# Antibody Fv mutants against a DUF4440 domain-containing protein

The target was a DUF4440 domain-containing protein from Actinomycetes.

Target sequence: MVGMFTGTIRPDETRTAELTGNSLEEIHAAAIAQLPAGFELVSAPVQMIKGSTALTATATFRRVDGIRQIEADDRAALFAKVPQGWQLLEVRSA

Starting Fv, numbered sequentially along each chain: VH: QVQLKESGPDLVQPSQTLSLTCTVSGFSVTDYYIHWVRQPPGKGLEWVGTLFLDGDARYNSALKSRLSISRDTSKNQVFLKLSSLETEDTAMYYCTRSDPDRRPTMAMDYWGQGTSVTVSS VL: DIQMTQTTSSLSASLGDRVTFSCRASQDISKFLNWYQQKPDGTVKLLIFYTNRLQSGVPSRFSGSGSGTDYSLTIANLEQEDFATYFCQQESRFPFTFGSGTKLEIK

Predicted complex (target, then binder):
């Protein structure tokens, strides 16, 4: 069968890290130090540690590499080919 | 439609307590950092304090002993109380917010129009 | 505490000019530097955050640069609405502190 649709897929993977520091600069540096290869930092909201002026944050990292292509005869078949734990980024026809 | 609006008395006497309200719309006070910033007449901006997402507050050390920042999440309001007022507390008072998802920064992206407070006998 | 210095209290310029505002921190703030515009009526808005990132809705004639202790804001091709006071602000660490402001006046 000739593929009429192409899908771009990527693993739908996130990771988290707990950060502490005494300034926004330190929290940012800690986030960068823990950033895994192939991921980007997408969230790290800052909070005070109770009873302290120290700061804490939970960083969330999302995978941005590992891109693959899949093909199918129609969109429904294309969606069915997306593996569990992967996301469909783009669909192209013809 | 993000809006912040300060309200409270425009004239207060020394030694009294200033009570200001910041009423917000277009977002929830539990989802954004809220700051108070003031500007004495003819002078620059001074950070007063920051209310964090869980309701804890951090204060400018020069004001900390007289200052309280709190909120009522059901009314979507933030409060500033400044006790033992001095004439030097005369200023325009602003409430402003910052987006916790705008990393790495707490840049204050939306400001109220400010409310003028005069501390005079 | 980190002191923010804007040495120039006022600048004069004409429509269409290019101007640059300077801001210096008393210690390294690692690009944690924002710029705000205050209109004569007291209205304040964010222009630039984290040294050089443009706030949504701000015209591209505004730009920021700098590192370490030295930062600047540039407005290209000045328009009538740009005559206002400009404040820098550091957020590397608490307390957040502002410069004293530079007023841009029409020549």
């Amino acid at each position: 069968m000739v593929g009429m649709f192409t899908g771009t897929i990527r693993p739908d993977e996130t990771r988290t890290a707990e950060l502490t520091g005494n300034s926004l600069e330190e929290i940012h540096a800690a986030a960068i130090a823990q950033l895994p290869a192939g991921f980007e930092l997408v969230s790290a909201p800052v909070q005070m540690i109770k009873g302290s002026t120290a700061l804490t944050a939970t960083a969330t990292f999302r995978r941005v590499d590992g891109i693959r292509q899949i093909e199918a005869d129609d969109r429904a078949a294309l969606f069915a080919k997306v593996p569990q734990g992967w996301q469909l980024l783009e669909v192209r026809s013809a | 439609q993000v809006q912040l609006k300060e309200s409270g008395p425009d004239l207060v006497q020394p030694s009294q307590t200033l009570s200001l309200t910041c009423t917000v719309s277009g977002f929830s006070v539990t989802d954004y950092y809220i700051h108070w910033v003031r500007q004495p007449p003819g002078k620059g901006l001074e950070w007063v304090g920051t209310l964090f997402l869980d309701g804890d507050a951090r204060y400018n050390s020069a004001l900390k002993s007289r200052l309280s920042i709190s909120r009522d999440t059901s009314k979507n309001q933030v409060f500033l109380k400044l006790s033992s007022l001095e004439t030097e507390d005369t200023a325009m008072y602003y409430c402003t917010r910052s987006d916790p998802d705008r990393r790495p920064t707490m840049a204050m992206d939306y400001w109220g129009q400010g409310t003028s407070v005069t501390v005079s006998s | 505490d980190i002191q923010m210095t804007q040495t120039t209290s006022s600048l004069s310029a004409s429509l269409g000019d290019r101007v640059t505002f300077s801001c210096r921190a008393s210690q390294d703030i690692s690009k944690f530097l924002n710029w705000y515009q205050q209109k004569p009526d007291g209205t304040v808005k964010l222009l630039i955050f984290y040294t050089n990132r443009l706030q949504s809705g701000v015209p591209s004639r505004f730009s920021g640069s700098g590192s370490g202790t030295d930062y600047s804001l540039t407005i290209a091709n000045l328009e009538q609405e740009d005559f206002a006071t400009y404040f820098c602000q550091q957020e590397s660490r608490f307390p957040f502190t502002f410069g004293s402001g530079t007023k841009l006046e029409i020549k």

All structures and outcomes reflect a computational view of the interface, not laboratory measurement.

## Heavy D101N / light S30P

Heavy D101, in CDR-H3, grazed target S43, while light S30, in CDR-L1, hydrogen-bonded to target E25. Binding with D101N/S30P was predicted to improve, and this mutant became the parent. N101 brushed target V42, S43 and P45; P30 lay against E25 without the hydrogen bond. Removing a charge or stiffening CDR-L1 may have helped.

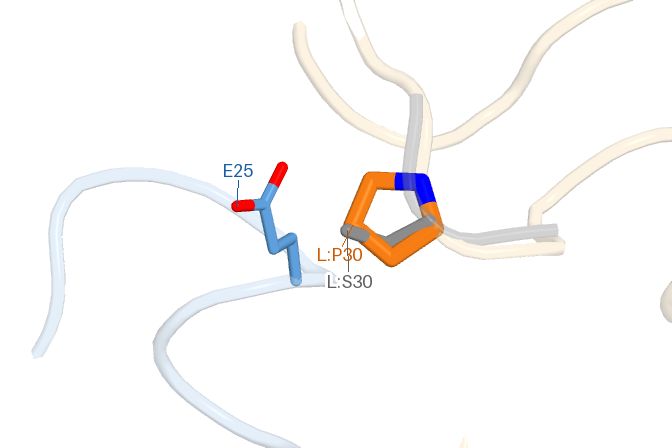
Light S30P beside target E25, with the old side chain gray, the new one orange and target residues blue. Here and below, any dashes link polar atoms that lie close in one sampled model; the description keeps to bonds found in a majority of the models.

## Heavy N101E / light F32R

Heavy N101 made only glancing contacts, whereas light F32, in CDR-L1, rested on target helix residues L24, E25 and H28. With N101E/F32R in place, predicted binding fell sharply. R32 kept L24 and hydrogen-bonded to H28 but left E25; E101 remained peripheral. Losing the ring or restoring the negative charge could have been responsible.

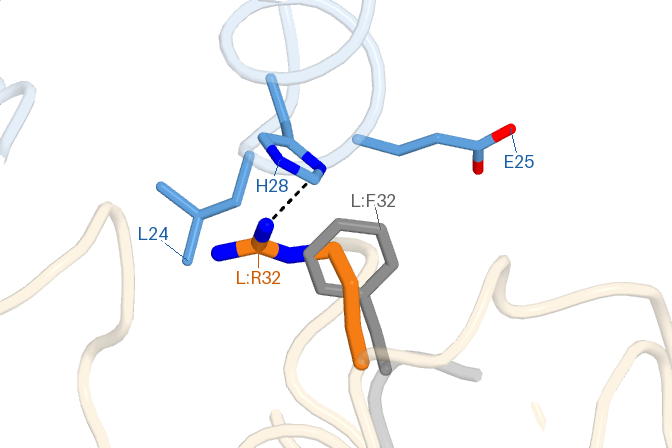
Light F32R with target L24, E25 and H28.

## Heavy F52R

Heavy F52, in CDR-H2, lay across target V46, Q47, M48 and L55. With F52R, the binder was expected to bind far less tightly. No reliable pose emerged, probably because this largely nonpolar patch accommodated a charged side chain poorly.

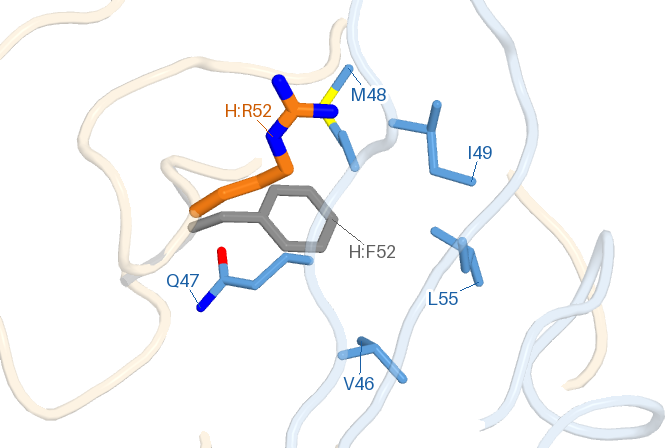
Heavy F52R, overlaid on the parent's pose, with target V46, Q47, M48, I49 and L55.

## Heavy R58L / light Y50R

Heavy R58, in CDR-H2, contacted target M48 and T53 and hydrogen-bonded to the T53 backbone; light Y50, in CDR-L2, skimmed target H28. Under R58L/Y50R, the modelled interaction was essentially unaffected, and the parent was retained. L58 kept only M48, R50 stayed marginal, and heavy R103 gained a backbone hydrogen bond to target V42. The T53 contact appeared dispensable.

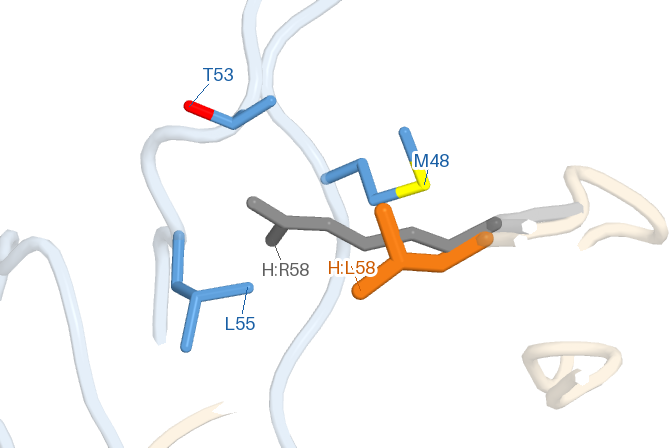
Heavy R58L with target M48, T53 and L55.

## Heavy L53Y

Heavy L53, in CDR-H2, touched target Q47. Adding L53Y was predicted to make binding tighter, and the change was carried forward. Y53 reached target P45 as well, heavy D54 gained a hydrogen bond to Q47, and heavy M106 gained contact with target V46. The broad ring probably covered this loop better, as aromatics pack well against proline.

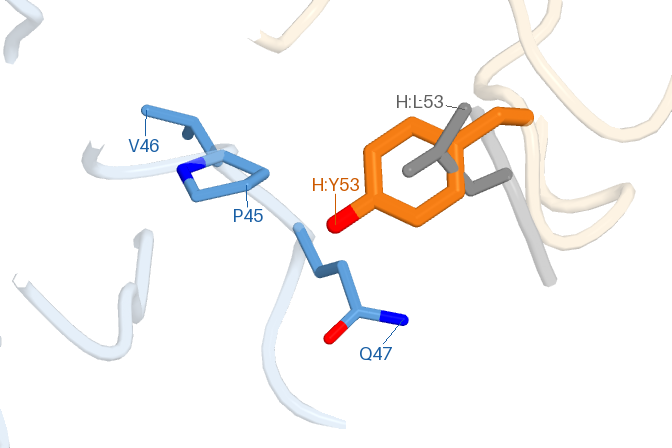
Heavy L53Y with target P45, V46 and Q47.

## Light S92R

Light S92, in CDR-L3, formed backbone-to-backbone hydrogen bonds with target L24 and E25, plus another hydrogen bond to E25. S92R underperformed the parent in predicted binding. R92 kept the backbone bonds and formed a salt bridge with E25, but heavy R103 lost packing against target L41 and V42. A small residue apparently suited this close approach better.

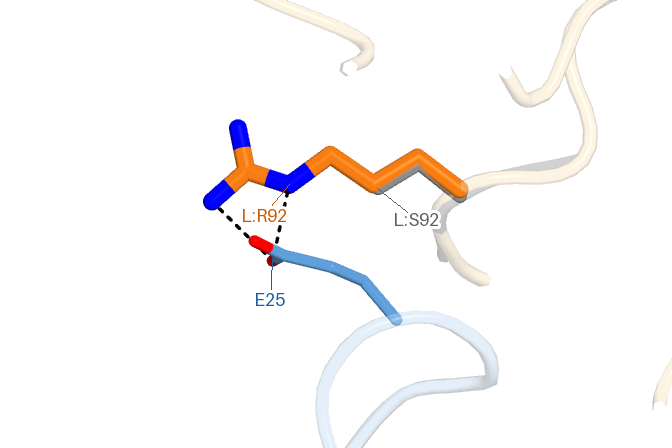
Light S92R with target E25.

## Heavy P100Y

Heavy P100, in CDR-H3, sat against target P45. Binding with P100Y was predicted to worsen. Y100 spread over target A44, P45 and V46, yet heavy R103 lost its hydrogen bond to target L41 and its packing on L41 and V42. Proline may have held the loop in a useful shape.

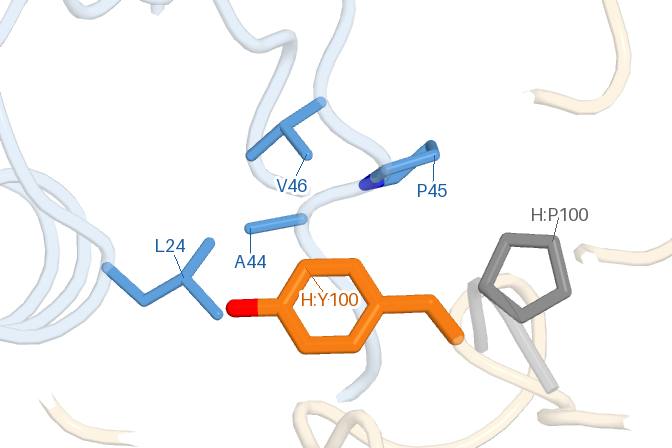
Heavy P100Y with target L24, A44, P45 and V46.

## Heavy M106A / light S92H

Heavy M106, in CDR-H3, bridged target L24 and V46, while light S92 anchored the target backbone at L24 and E25. With M106A/S92H in place, predicted binding fell steeply. The pose shifted and A106 made no persistent contact. H92 hydrogen-bonded to target H28 but lacked the backbone bonds, and CDR-H2 lost contacts with target P45 and Q47. Either change could have unseated the binder.

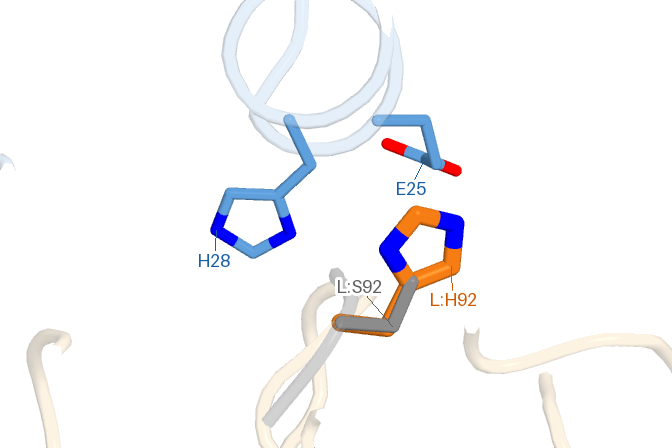
Light S92H with target E25 and H28, the parent overlaid on the mutant's pose.

## Heavy P100T / light S92K

Heavy P100 met target P45, and light S92 hydrogen-bonded to target L24 and E25. With P100T/S92K, the binder was expected to bind much less tightly. T100 scarcely reached P45, while K92 kept the backbone bonds and paired with E25. Again, a new salt bridge did not compensate, perhaps because of added bulk or a looser CDR-H3.

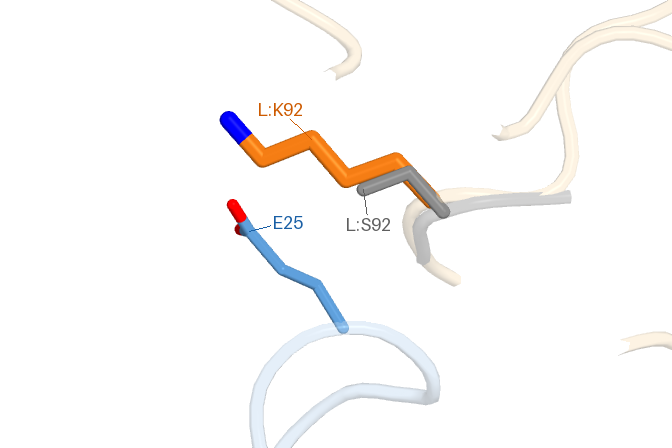
Light S92K with target E25.

## Heavy F52W / light F96Q

Heavy F52 covered target V46, Q47 and M48; light F96, in CDR-L3, contacted target L24. Under F52W/F96Q, the modelled interaction was strongly disfavoured. The complex could not be placed with confidence. Tryptophan may have been too large, or glutamine too polar beside leucine.

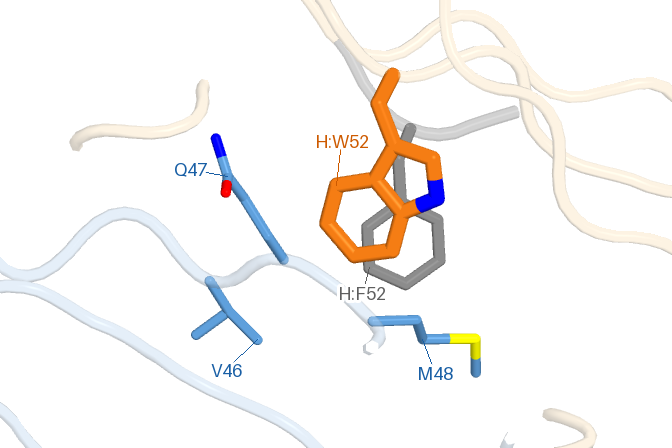
Heavy F52W with target V46, Q47 and M48.

## Light F32L / light R93F

Light F32 spanned target L24, E25 and H28, while light R93, in CDR-L3, touched target S23 and formed a salt bridge with E25. Adding F32L/R93F was predicted to make binding weaker. L32 fell short of H28, F93 touched S23 and E25 without the charge pair, and light S92 lost a hydrogen bond to E25. Nonpolar packing seemed a poor substitute around this glutamate.

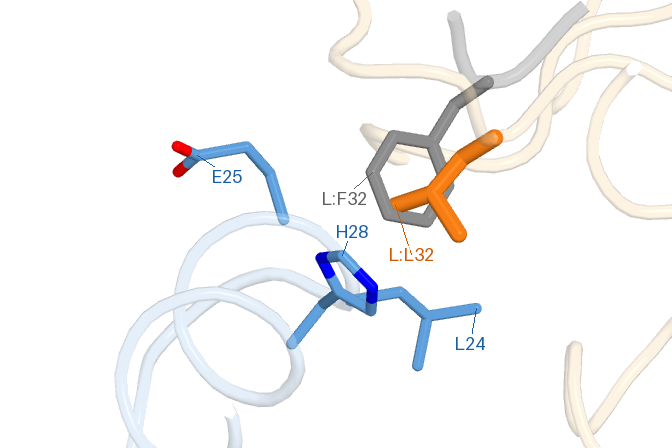
Light F32L with target L24, E25 and H28.

## Heavy Y33M / light F32D

Heavy Y33, in CDR-H1, hydrogen-bonded to the backbone of target V46, and light F32 rested on the target helix. In predicted binding, Y33M/F32D fell far behind the parent. No dependable pose was found. Methionine lacked the hydroxyl, and aspartate would have put a negative charge near target E25; either could have been costly.

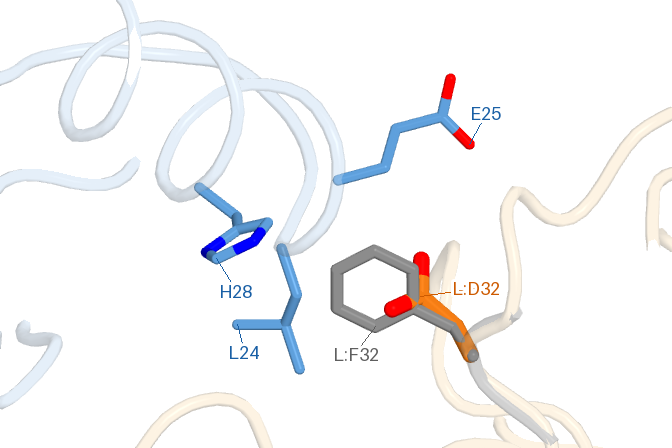
Light F32D, overlaid on the parent's pose, with target L24, E25 and H28.

## Heavy Y53L / light R93N

Heavy Y53 covered target P45 and Q47, while light R93 paired with target E25. Binding with Y53L/R93N was predicted to worsen greatly. L53 only grazed Q47, heavy D54 lost its hydrogen bond there, and N93 kept only target S23. Undoing the earlier tyrosine gain was probably compounded by losing the salt bridge.

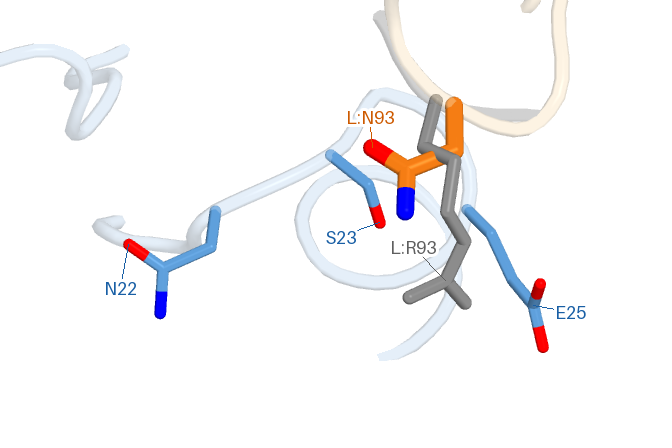
Light R93N with target N22, S23 and E25.

## Heavy R103I / light E91F

Heavy R103, in CDR-H3, lay along target strand residues L41, V42 and S43, hydrogen-bonding to the backbone of L41 and V42. Light E91, in CDR-L3, skimmed target L24. With R103I/E91F in place, predicted binding rose, giving a new parent. I103 kept the packing without the hydrogen bonds, F91 remained marginal, and heavy T105 replaced heavy M106 against target V46. Isoleucine may have suited the largely nonpolar strand, or removing the charge near L24 may have helped.

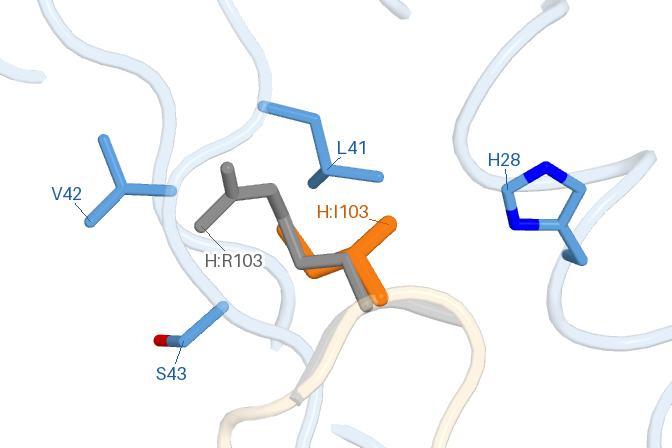
Heavy R103I with target H28, L41, V42 and S43.

## Heavy Y53Q / heavy M106V

Heavy Y53 lay on target P45 and Q47, and heavy M106 on target L24. With Y53Q/M106V, the binder was expected to bind far less tightly. V106 kept L24, but Q53 merely brushed P45, and heavy F52 and D54 lost contacts with Q47. The ring likely supported its neighbours, although shortening residue 106 may also have mattered.

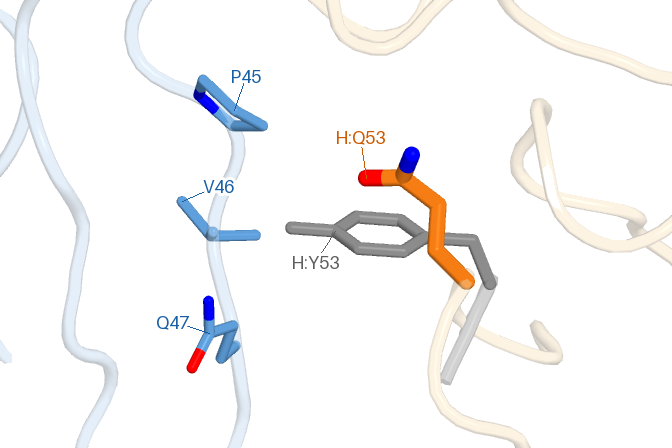
Heavy Y53Q with target P45, V46 and Q47.

## Heavy P100L / heavy P104N

These CDR-H3 prolines contacted target P45 and H28, respectively. Under P100L/P104N, the modelled interaction was heavily disfavoured. L100 retained P45, N104 hardly reached H28, and heavy T105 left target V46, although heavy D56 gained a salt bridge with target K50. Removing both prolines plausibly loosened the loop.

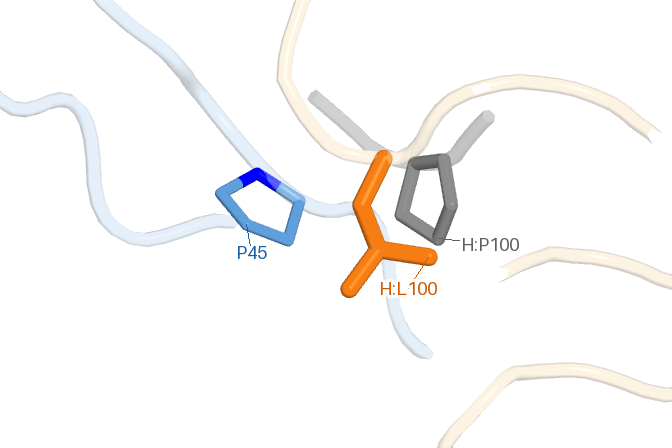
Heavy P100L with target P45.

## Heavy D54N

Heavy D54, in CDR-H2, hydrogen-bonded to target Q47. Adding D54N was predicted to make little difference to binding, and the parent was retained. N54 touched Q47 without that bond, while heavy R58 gained one to the backbone of target S52. The negative charge appeared unnecessary.

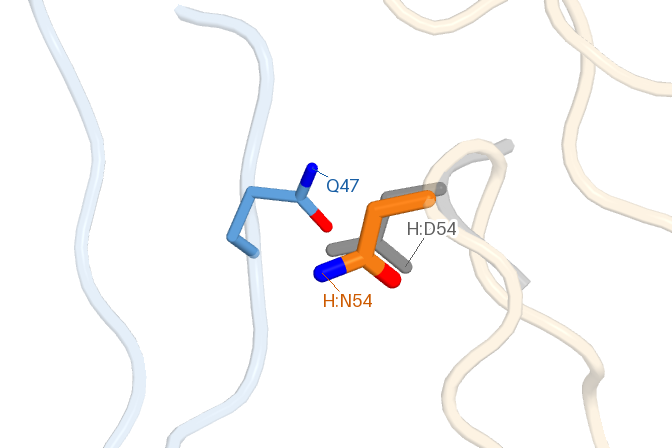
Heavy D54N with target Q47.

## The best design

The best design carried heavy L53Y/D101N/R103I and light S30P/E91F. Its interface was modelled confidently, and its predicted binding was far better than that of the starting Fv.

Final sequence: VH: QVQLKESGPDLVQPSQTLSLTCTVSGFSVTDYYIHWVRQPPGKGLEWVGTLFYDGDARYNSALKSRLSISRDTSKNQVFLKLSSLETEDTAMYYCTRSDPNRIPTMAMDYWGQGTSVTVSS VL: DIQMTQTTSSLSASLGDRVTFSCRASQDIPKFLNWYQQKPDGTVKLLIFYTNRLQSGVPSRFSGSGSGTDYSLTIANLEQEDFATYFCQQFSRFPFTFGSGTKLEIK

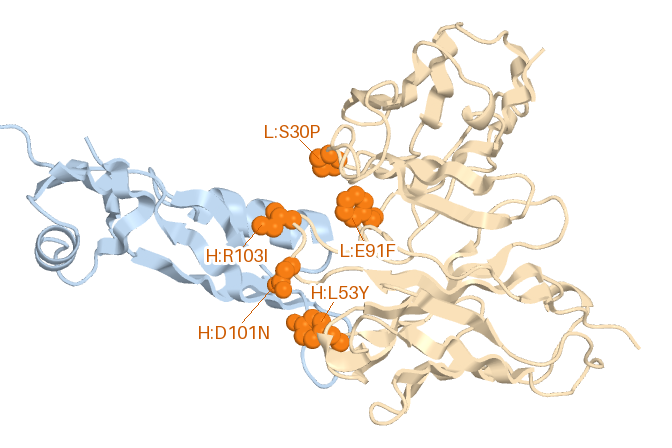
The final complex, with the target pale blue, the binder pale orange and side chains differing from the start as orange spheres.

## What the predictions favoured

Along the target's P45–M48 loop, the predictions favoured aromatics: phenylalanine at heavy 52 and tyrosine at heavy 53, with heavy Y33 hydrogen-bonding to the V46 backbone. On the target's L41–S43 strand, nonpolar heavy I103 served well, though it was tested only with light F91. Prolines at heavy 100 and 104 probably shaped CDR-H3.

Around target L24, E25 and H28, the preferred arrangement was aromatic light F32 and F96, long nonpolar heavy M106, small light S92 against the backbone, and positive light R93 opposite E25. Support for heavy Y33, P104 and M106 and light F32, R93 and F96 came only from paired changes.

Heavy 54 and 58 and light 50 tolerated the replacements tried. The predictions argued against charge at heavy 52 or light 32, bulk at light 92, and replacing heavy P100, even where the new side chain added contacts.